Student: How does a binder grip a helical surface where positively charged side chains sit beside exposed aromatic rings? That is the problem at this site on 5-formyltetrahydrofolate cyclo-ligase from Rhodospirillales.

The target: MTADKDSLRSHLRMDRRRAHHFWGGKAALQVQDHVLRHLEKSEDRIVAGYWPIGSEMDPRPLMMTLQDRGEHLALPVVTAIEAPLAFRSFTFADDLQPGLCSTQEPLPGQPFVRPTLLLVPLLGFDKRGFRLGQGGGYYDRTLADLRANGAIQAIGLAYAVQQIDKLPDEAHDQKLDAIVTEEGFIKP

The starting nanobody: QVQLQESGGGLVQAGGSLRLSCAASGSSGTIDIMGWYRQAPGKEREFVAGIVIDGITNYADSVKGRFTISRDNAKNTVYLQMNSLKPEDTAVYYCAVDVIDDSDPEGYDRPEPDYWGQGTQVTVSS

The two are predicted to dock like this:
Amino acid sequence: MTADKDSLRSHLRMDRRRAHHFWGGKAALQVQDHVLRHLEKSEDRIVAGYWPIGSEMDPRPLMMTLQDRGEHLALPVVTAIEAPLAFRSFTFADDLQPGLCSTQEPLPGQPFVRPTLLLVPLLGFDKRGFRLGQGGGYYDRTLADLRANGAIQAIGLAYAVQQIDKLPDEAHDQKLDAIVTEEGFIKP
Amino acid sequence: QVQLQESGGGLVQAGGSLRLSCAASGSSGTIDIMGWYRQAPGKEREFVAGIVIDGITNYADSVKGRFTISRDNAKNTVYLQMNSLKPEDTAVYYCAVDVIDDSDPEGYDRPEPDYWGQGTQVTVSS
């Protein structure tokens, strides 16, 4: 089981990097368009994106468009190893700082906020809405925590090649509410 | 350190053909992706074609059906056969490669190609 996940992660990283090199900038715009076609306008939405690492699907075109429409943005902050992510308010005019896990994070002067929409990076996904991440478990813990305290929509962003027929899943895994690739919007 | 040696550029009339090649040397790891990018004056560099070590290819829409990418894994050499050339194909063409290096696993996940050639000019006259 664990060895299968590690082998799957290696294969998916290779596929994602190949897709990123071939399609990256165009795919990010296509993902933006697919999300916006399925996302109702909301003045009360707080959108937590992410600052992409490596070959992750780039959410920043989408985030910038949402900011330009007047929606509130946030970025994740690692507060402790193996803890749920926290989120700080963010605008594209703000500076960022290196975080605990080689991430880019808002400066400490930015207030903590509770997102209502979470954009989720991933290595792999299936049509059931399960995702495979880097193995740290941060988004599963974060979704469990956020869902225990209110409604939250979780949208995974990926390249189409990252789809698997059936991912290995565990009892604590959290499903995504949707997955968006350059090819379209997938509702599990 | 990977060194890339491009060749085959030049001046050609519209409708003509050119064949580019790029030999890679000095790699301590497996060259997984080999590809071609191009940059016209005043424009951003754009993807043209790529080929992975197992033979899977991809092409930009603007060149599909006219350009063919291939590679010789024994020589670590990638080729771009460019047919039915148009003035819009005029650009500097760059070879780029990605390497799988077990000693730097995070490097494999980088968003940009690992190594770039110096470029070769292709000019298509009308």
């Amino acid at each position: 089981m664990t060895a299968d996940k590690d082998s799957l992660r290696s294969h998916l990283r290779m596929d994602r990097r190949r897709a990123h090199h071939f399609w990256g900038g165009k795919a990010a715009l296509q993902v933006q368009d697919h999300v916006l076609r399925h996302l109702e306008k909301s003045e009360d939405r707080i959108v937590a994106g992410y600052w992409p690492i490596g070959s992750e699907m780039d959410p920043r075109p989408l985030m910038m468009t949402l900011q330009d429409r007047g929606e509130h943005l946030a970025l994740p902050v690692v507060t402790a190893i193996e803890a749920p992510l926290a989120f700080r308010s963010f605008t594209f005019a703000d500076d960022l700082q290196p975080g605990l896990c080689s991430t880019q994070e808002p400066l400490p002067g930015q207030p903590f906020v509770r997102p209502t929409l979470l954009l989720v990076p991933l290595l792999g996904f299936d049509k059931r809405g399960f995702r495979l991440g880097q193995g740290g478990g941060y988004y599963d813990r974060t979704l469990a925590d956020l869902r225990a305290n209110g409604a939250i929509q979780a949208i995974g962003l990926a390249y189409a090649v990252q789809q698997i027929d059936k991912l290995p899943d565990e009892a604590h895994d959290q499903k995504l509410d949707a997955i968006v690739t350059e090819e379209g919007f997938i509702k599990p | 350190q990977v060194q890339l040696q491009e060749s085959g550029g030049g001046l050609v009339q519209a409708g003509g053909s050119l064949r580019l090649s790029c030999a890679a040397s000095g790699s301590s790891g497996t060259i997984d992706i080999m590809g071609w990018y191009r940059q016209a004056p005043g424009k951003e560099r754009e993807f043209v074609a790529g080929i992975v070590i197992d033979g899977i290819t991809n092409y930009a829409d603007s060149v599909k059906g006219r350009f063919t990418i291939s590679r010789d894994n024994a020589k670590n050499t990638v080729y771009l056969q460019m047919n039915s050339l148009k003035p819009e194909d005029t650009a500097v063409y760059y070879c780029a490669v990605d390497v799988i290096d077990d000693s730097d696993p995070e490097g494999y996940d980088r968003p940009e190609p690992d190594y770039w050639g110096q470029g070769t000019q292709v000019t298509v006259s009308s």

Tutor: Every structure and binding verdict here comes from computation, not experiment. Numbering is sequential along each chain, with no antibody scheme. Initially, binder D32 pairs with target R18, D61 with K26, D109 with R16, and D98 and D114 with R17. Binder I33, F47 and N58 rest against target F22. This design is our first baseline, the best so far.

Student: Is binding better after N58→I/D109→Q, or not?

Tutor: No, it's predicted to be far worse. In the baseline, N58 in CDR2 lies against target F22 and W23, while D109 in CDR3 forms a salt bridge with target R16 and hydrogen-bonds to S55. Glutamine removes that charge, and isoleucine replaces a polar amide. The candidate has no reliable placement, so either edit could be responsible.

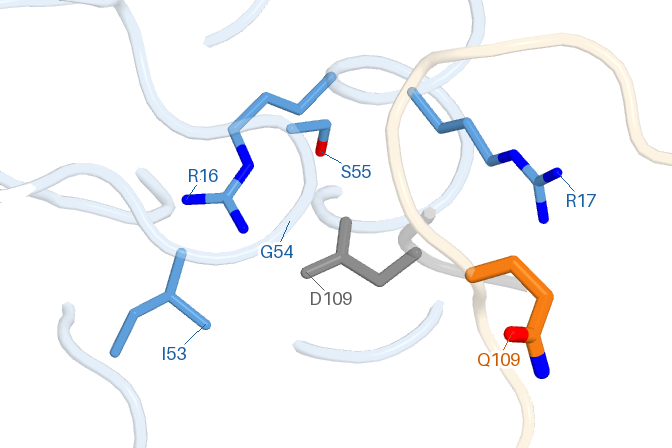
D109→Q is overlaid on the baseline pose, with the old side chain gray, the new one orange, and target R16, R17, I53, G54 and S55 blue. Each close-up shows one of several predicted models, with close polar atoms joined by dashes; the text follows the consensus of the predictions, so the two can differ.

Student: Would I33→H/G107→P likely compromise the binder's hold?

Tutor: Yes, severely, the prediction says. I33 in CDR1 nestles against target R18 and F22, where a more polar histidine may fit poorly. G107 has no stable contact, but proline could restrict CDR3's shape. Both are inferences, as no dependable complex emerges.

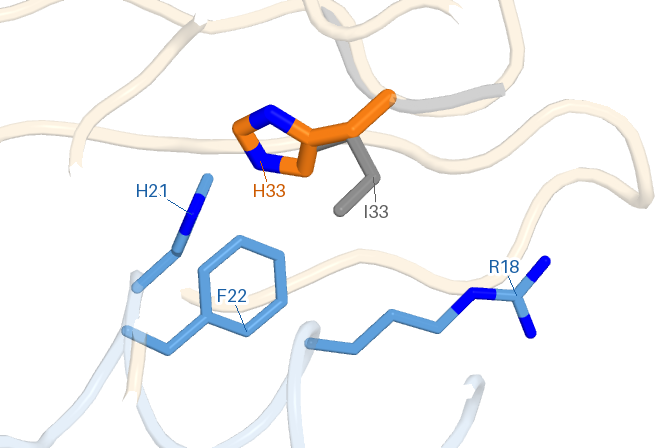
I33→H is laid onto the baseline pose beside target R18, H21 and F22.

Student: If we swap in G50→F/R110→K, does the binder hold on any differently?

Tutor: Yes, it is expected to lose much of its hold. Binder G50 only grazes target F22, and R110 hydrogen-bonds through its backbone to target H21. Lysine keeps that backbone and the charge, so crowding by phenylalanine is plausible, but the new arrangement is too uncertain to tell.

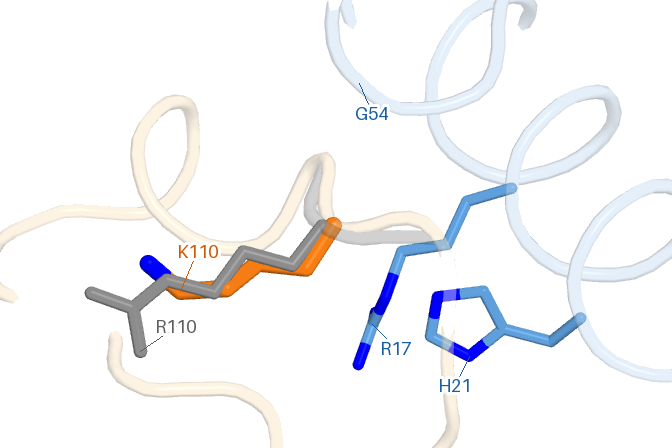
R110→K is shown with target R17, H21 and G54.

Student: What happens to affinity when P113→V/D114→N is introduced?

Tutor: Predicted affinity falls sharply, with no trustworthy bound structure. In the baseline's CDR3, P113 leans on target H21 and D114 pairs with target R17. Valine may loosen the loop, while asparagine cannot offer arginine a negative charge.

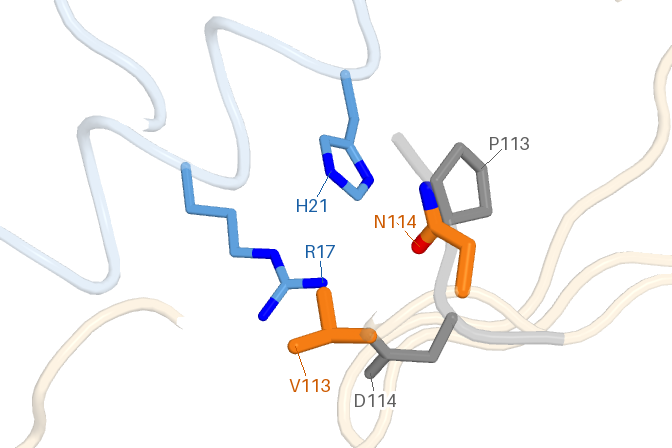
P113→V/D114→N is superimposed on the baseline pose near target R17 and H21.

Student: With I53→F/D98→F, would the binder hold the target more firmly?

Tutor: No, less firmly, as modelled. Binder I53 brushes target R18, whereas F53 finds no lasting partner. F98 lies against target R17 and H21 but gives up D98's salt bridge and hydrogen bond to them. New contacts elsewhere, including binder Y37 against target H21, apparently fail to offset the losses, which include binder D61's pairing with target K26.

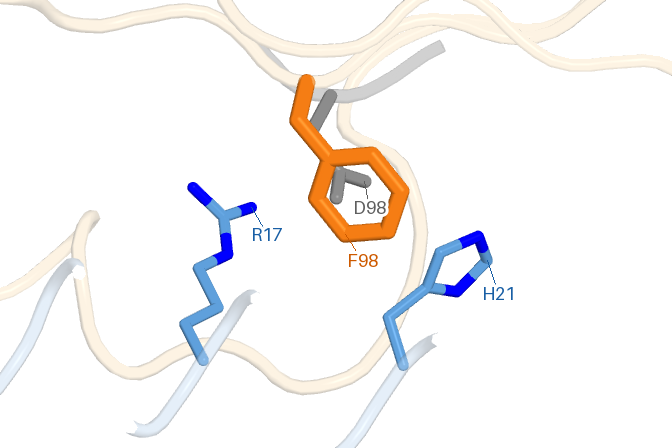
D98→F appears beside target R17 and H21.

Student: Is binding better after G107→E/D109→S?

Tutor: No, it's computed to be much worse, and the binder's position becomes uncertain. Serine is too short and neutral to be expected to replace D109's pairing with target R16. Glutamate also adds bulk and charge at a flexible CDR3 glycine, so the blame cannot be assigned.

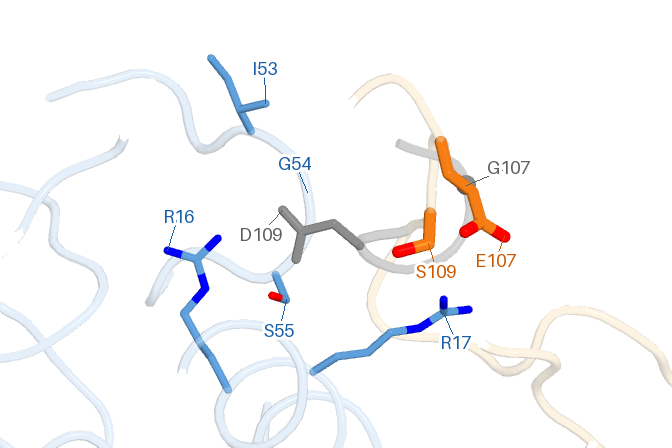
G107→E/D109→S is overlaid on the baseline pose with target R16, R17, I53, G54 and S55.

Student: Would R110→S/P111→A likely compromise the hold?

Tutor: Unlikely; the predicted hold tightens, and this candidate becomes the baseline. R110's backbone bond to target H21 gives way to light contact between S110 and target R17, H21 and G54. A111 rests on target G54 as proline does. Removing a positive charge near the target's arginines may help, as may freeing the backbone. The gain comes despite binder E106 approaching the like-charged target D6.

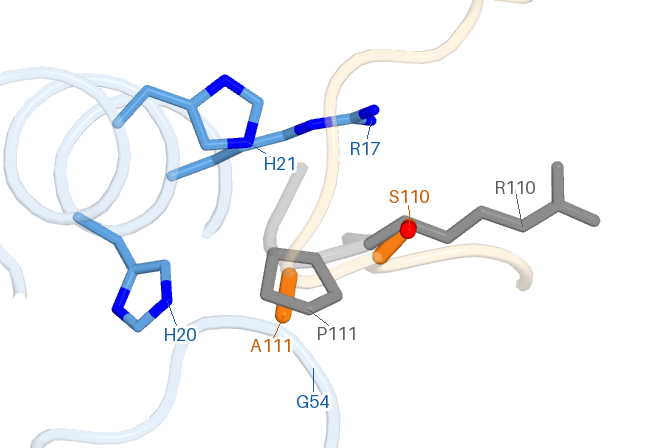
R110→S/P111→A is shown among target R17, H20, H21 and G54.

Student: If we swap in D32→Y/I100→S, does the hold change?

Tutor: Yes, the modelled hold weakens greatly, leaving no credible docking. Tyrosine cannot reproduce the salt bridge from CDR1's D32 to target R18. Serine lacks the hydrocarbon surface that CDR3's I100 sets against target M14. Either loss could matter.

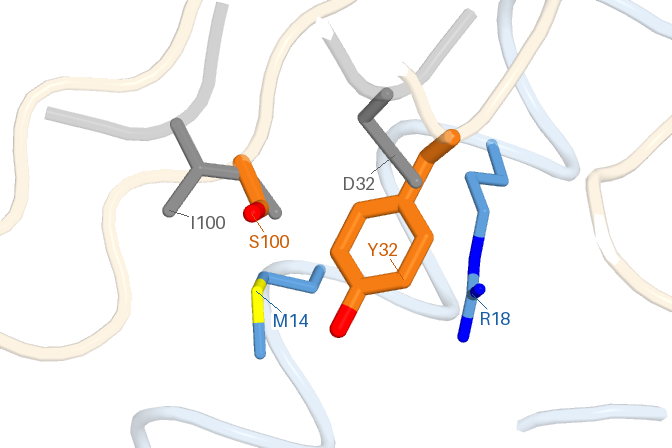
D32→Y/I100→S appears with target M14 and R18.

Student: What happens to affinity with N58→L/A111→V?

Tutor: Computed affinity drops steeply, and the new contacts can't be read reliably. In this baseline, N58 both touches and hydrogen-bonds to target F22 and W23. Leucine, like isoleucine earlier, has no side-chain group for such bonds. Valine may also be too bulky where A111 meets target G54.

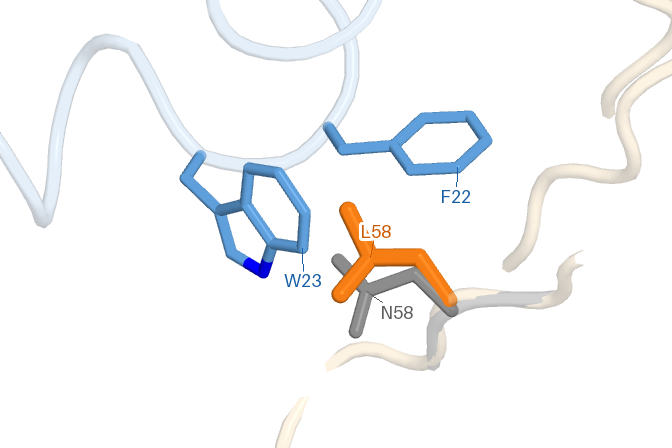
N58→L is laid onto the baseline pose beside target F22 and W23.

Student: Would a binder carrying G50→L/D98→F hold on more firmly?

Tutor: No, far less firmly, by prediction. L50 presses on target F22, which glycine only skims, and F98 trades aspartate's polar bonds for contact with target R17, R18 and H21. Meanwhile binder F47 loses target F22, and binder I33 and V52 lose target R18. The added bulk seems to displace existing contacts.

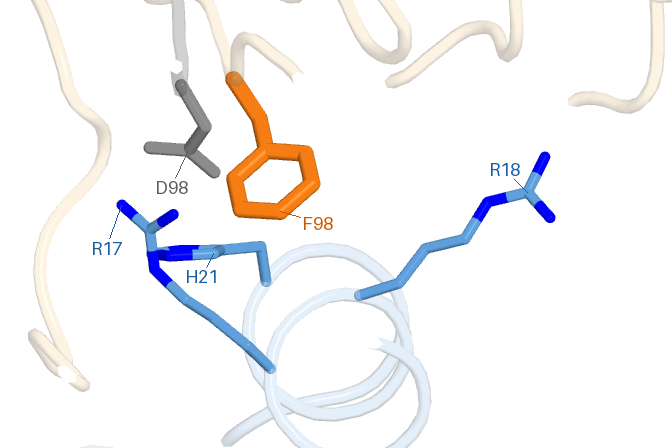
D98→F is shown with target R17, R18 and H21.

Student: Is binding better after D109→N/D114→R, or not?

Tutor: It's predicted to be far worse, with no convincing bound arrangement. Asparagine resembles D109 in shape but lacks its charge for target R16. Arginine at binder position 114 puts a positive charge where aspartate pairs with target R17, probably turning attraction into repulsion.

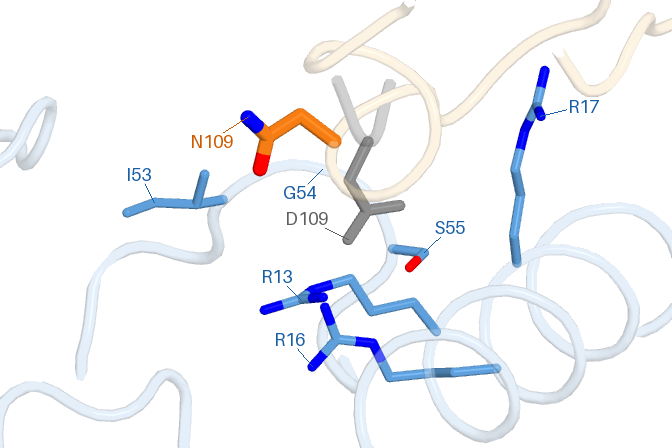
D109→N appears among target R13, R16, R17, I53, G54 and S55.

Student: Would V99→I/Y108→N likely compromise the binder's grip?

Tutor: Unlikely; the grip is expected to tighten, and both edits join the baseline. V99 has no consistent contact and Y108 only grazes target R17, whereas I99 and N108 both hydrogen-bond to R17 through their backbones. That suggests a better-seated CDR3. Binder E106 also leaves target D6. Binder D98 loses its salt bridge to R17, so that pairing appears dispensable here.

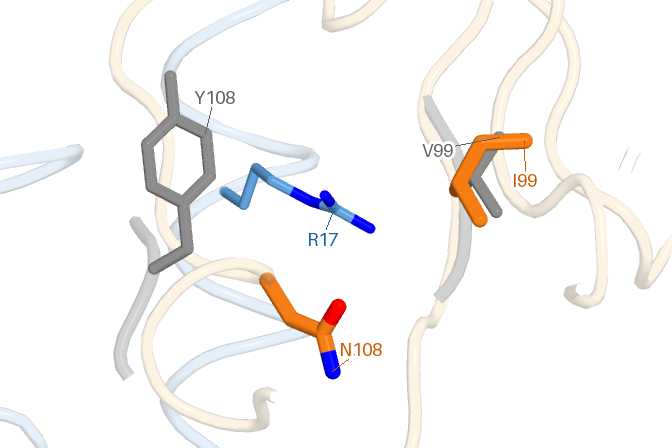
V99→I/Y108→N is shown at target R17, with the old binder laid onto the new pose.

Student: If we swap in D98→N/E112→R, does the binder hold on differently?

Tutor: Yes, it loses much of its predicted hold and can't be placed with confidence. Binder D98 still touches target R17 and hydrogen-bonds to H21, while E112 just brushes H21. Together the edits make CDR3 more positive, which probably suits this arginine-rich surface poorly.

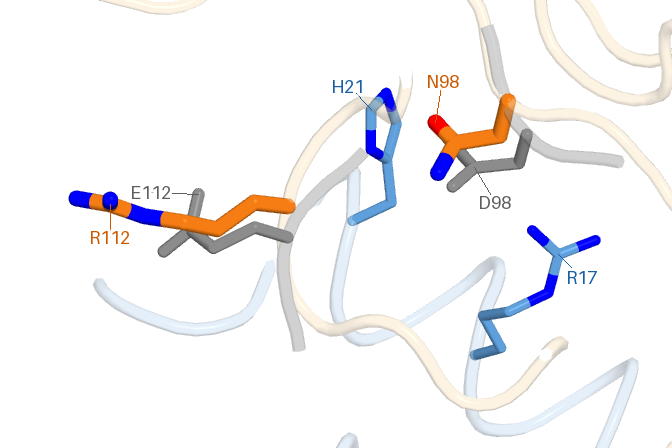
D98→N/E112→R appears beside target R17 and H21.

Student: What happens to affinity when I99→L/N108→W is introduced?

Tutor: Modelled affinity falls. Both positions lose their backbone bonds to target R17. L99 finds no regular partner, and W108 settles against target I53 and S102. Binder I100 also leaves target M14, although D98 regains its salt bridge. The loop seems to shift in a way that the new contacts don't repay.

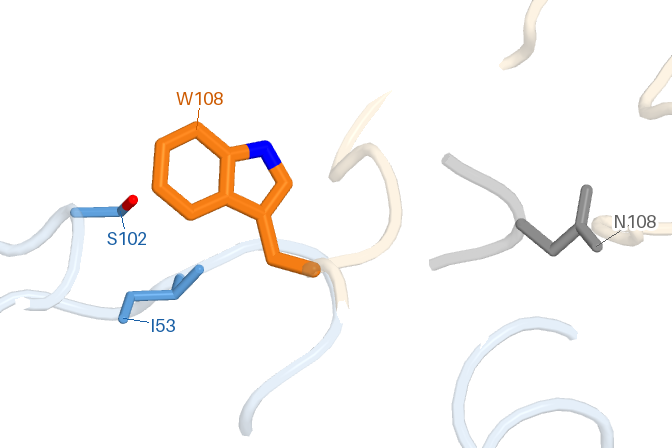
N108→W is shown with target I53 and S102, the old binder laid onto the new pose.

Student: With V52→T/G107→T, would the binder hold the target more firmly?

Tutor: Yes, more firmly in the prediction, so both edits are kept. T52 in CDR2 lies against target R18 and F22 just as the similarly shaped valine does, and T107, like glycine, only skims target R17. These contacts don't explain the gain.

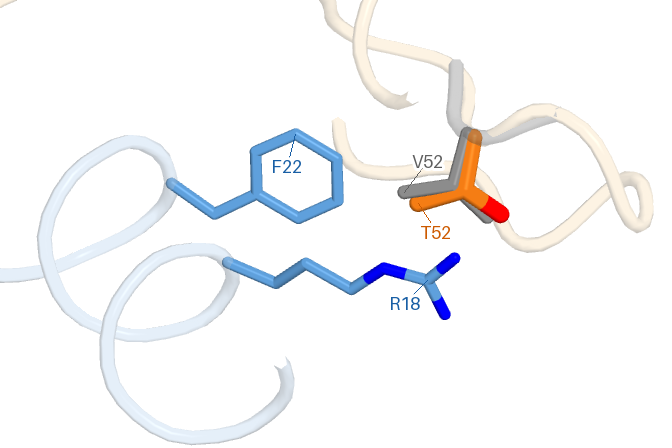
V52→T appears beside target R18 and F22.

Student: Which design comes out best overall?

Tutor: The one carrying V52→T/V99→I/G107→T/Y108→N/R110→S/P111→A. It is predicted to bind far better than the start, with a confidently modelled interface.

Its sequence: QVQLQESGGGLVQAGGSLRLSCAASGSSGTIDIMGWYRQAPGKEREFVAGITIDGITNYADSVKGRFTISRDNAKNTVYLQMNSLKPEDTAVYYCAVDIIDDSDPETNDSAEPDYWGQGTQVTVSS

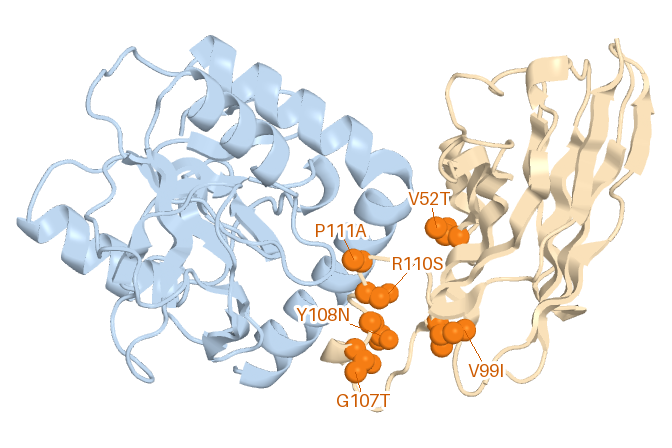
The whole final complex shows the target in pale blue and the binder in pale orange, with side chains that differ from the start as orange spheres.

Student: So what does this target want from a binder?

Tutor: The predictions favor carboxylates facing its positive charges: binder D32 and D54 at target R18, D61 at K26, D114 at R17, and D109 at R16, with further bonds to S55. Around target F22 they favor binder I33, F47 and a compact T52, with a polar N58 that also reaches W23. Binder I100 supplies a nonpolar surface for target M14, and D98 a hydrogen bond for target H21.

They also favor a CDR3 that binds through its backbone, with I99 and N108 meeting target R17, and small S110 and A111 meeting target H21. They disfavor candidates that neutralize or reverse the contacting aspartates, make binder position 58 hydrophobic, or put large side chains at binder position 50 or tryptophan at 108. Because the edits come in pairs, each single-position preference remains an inference.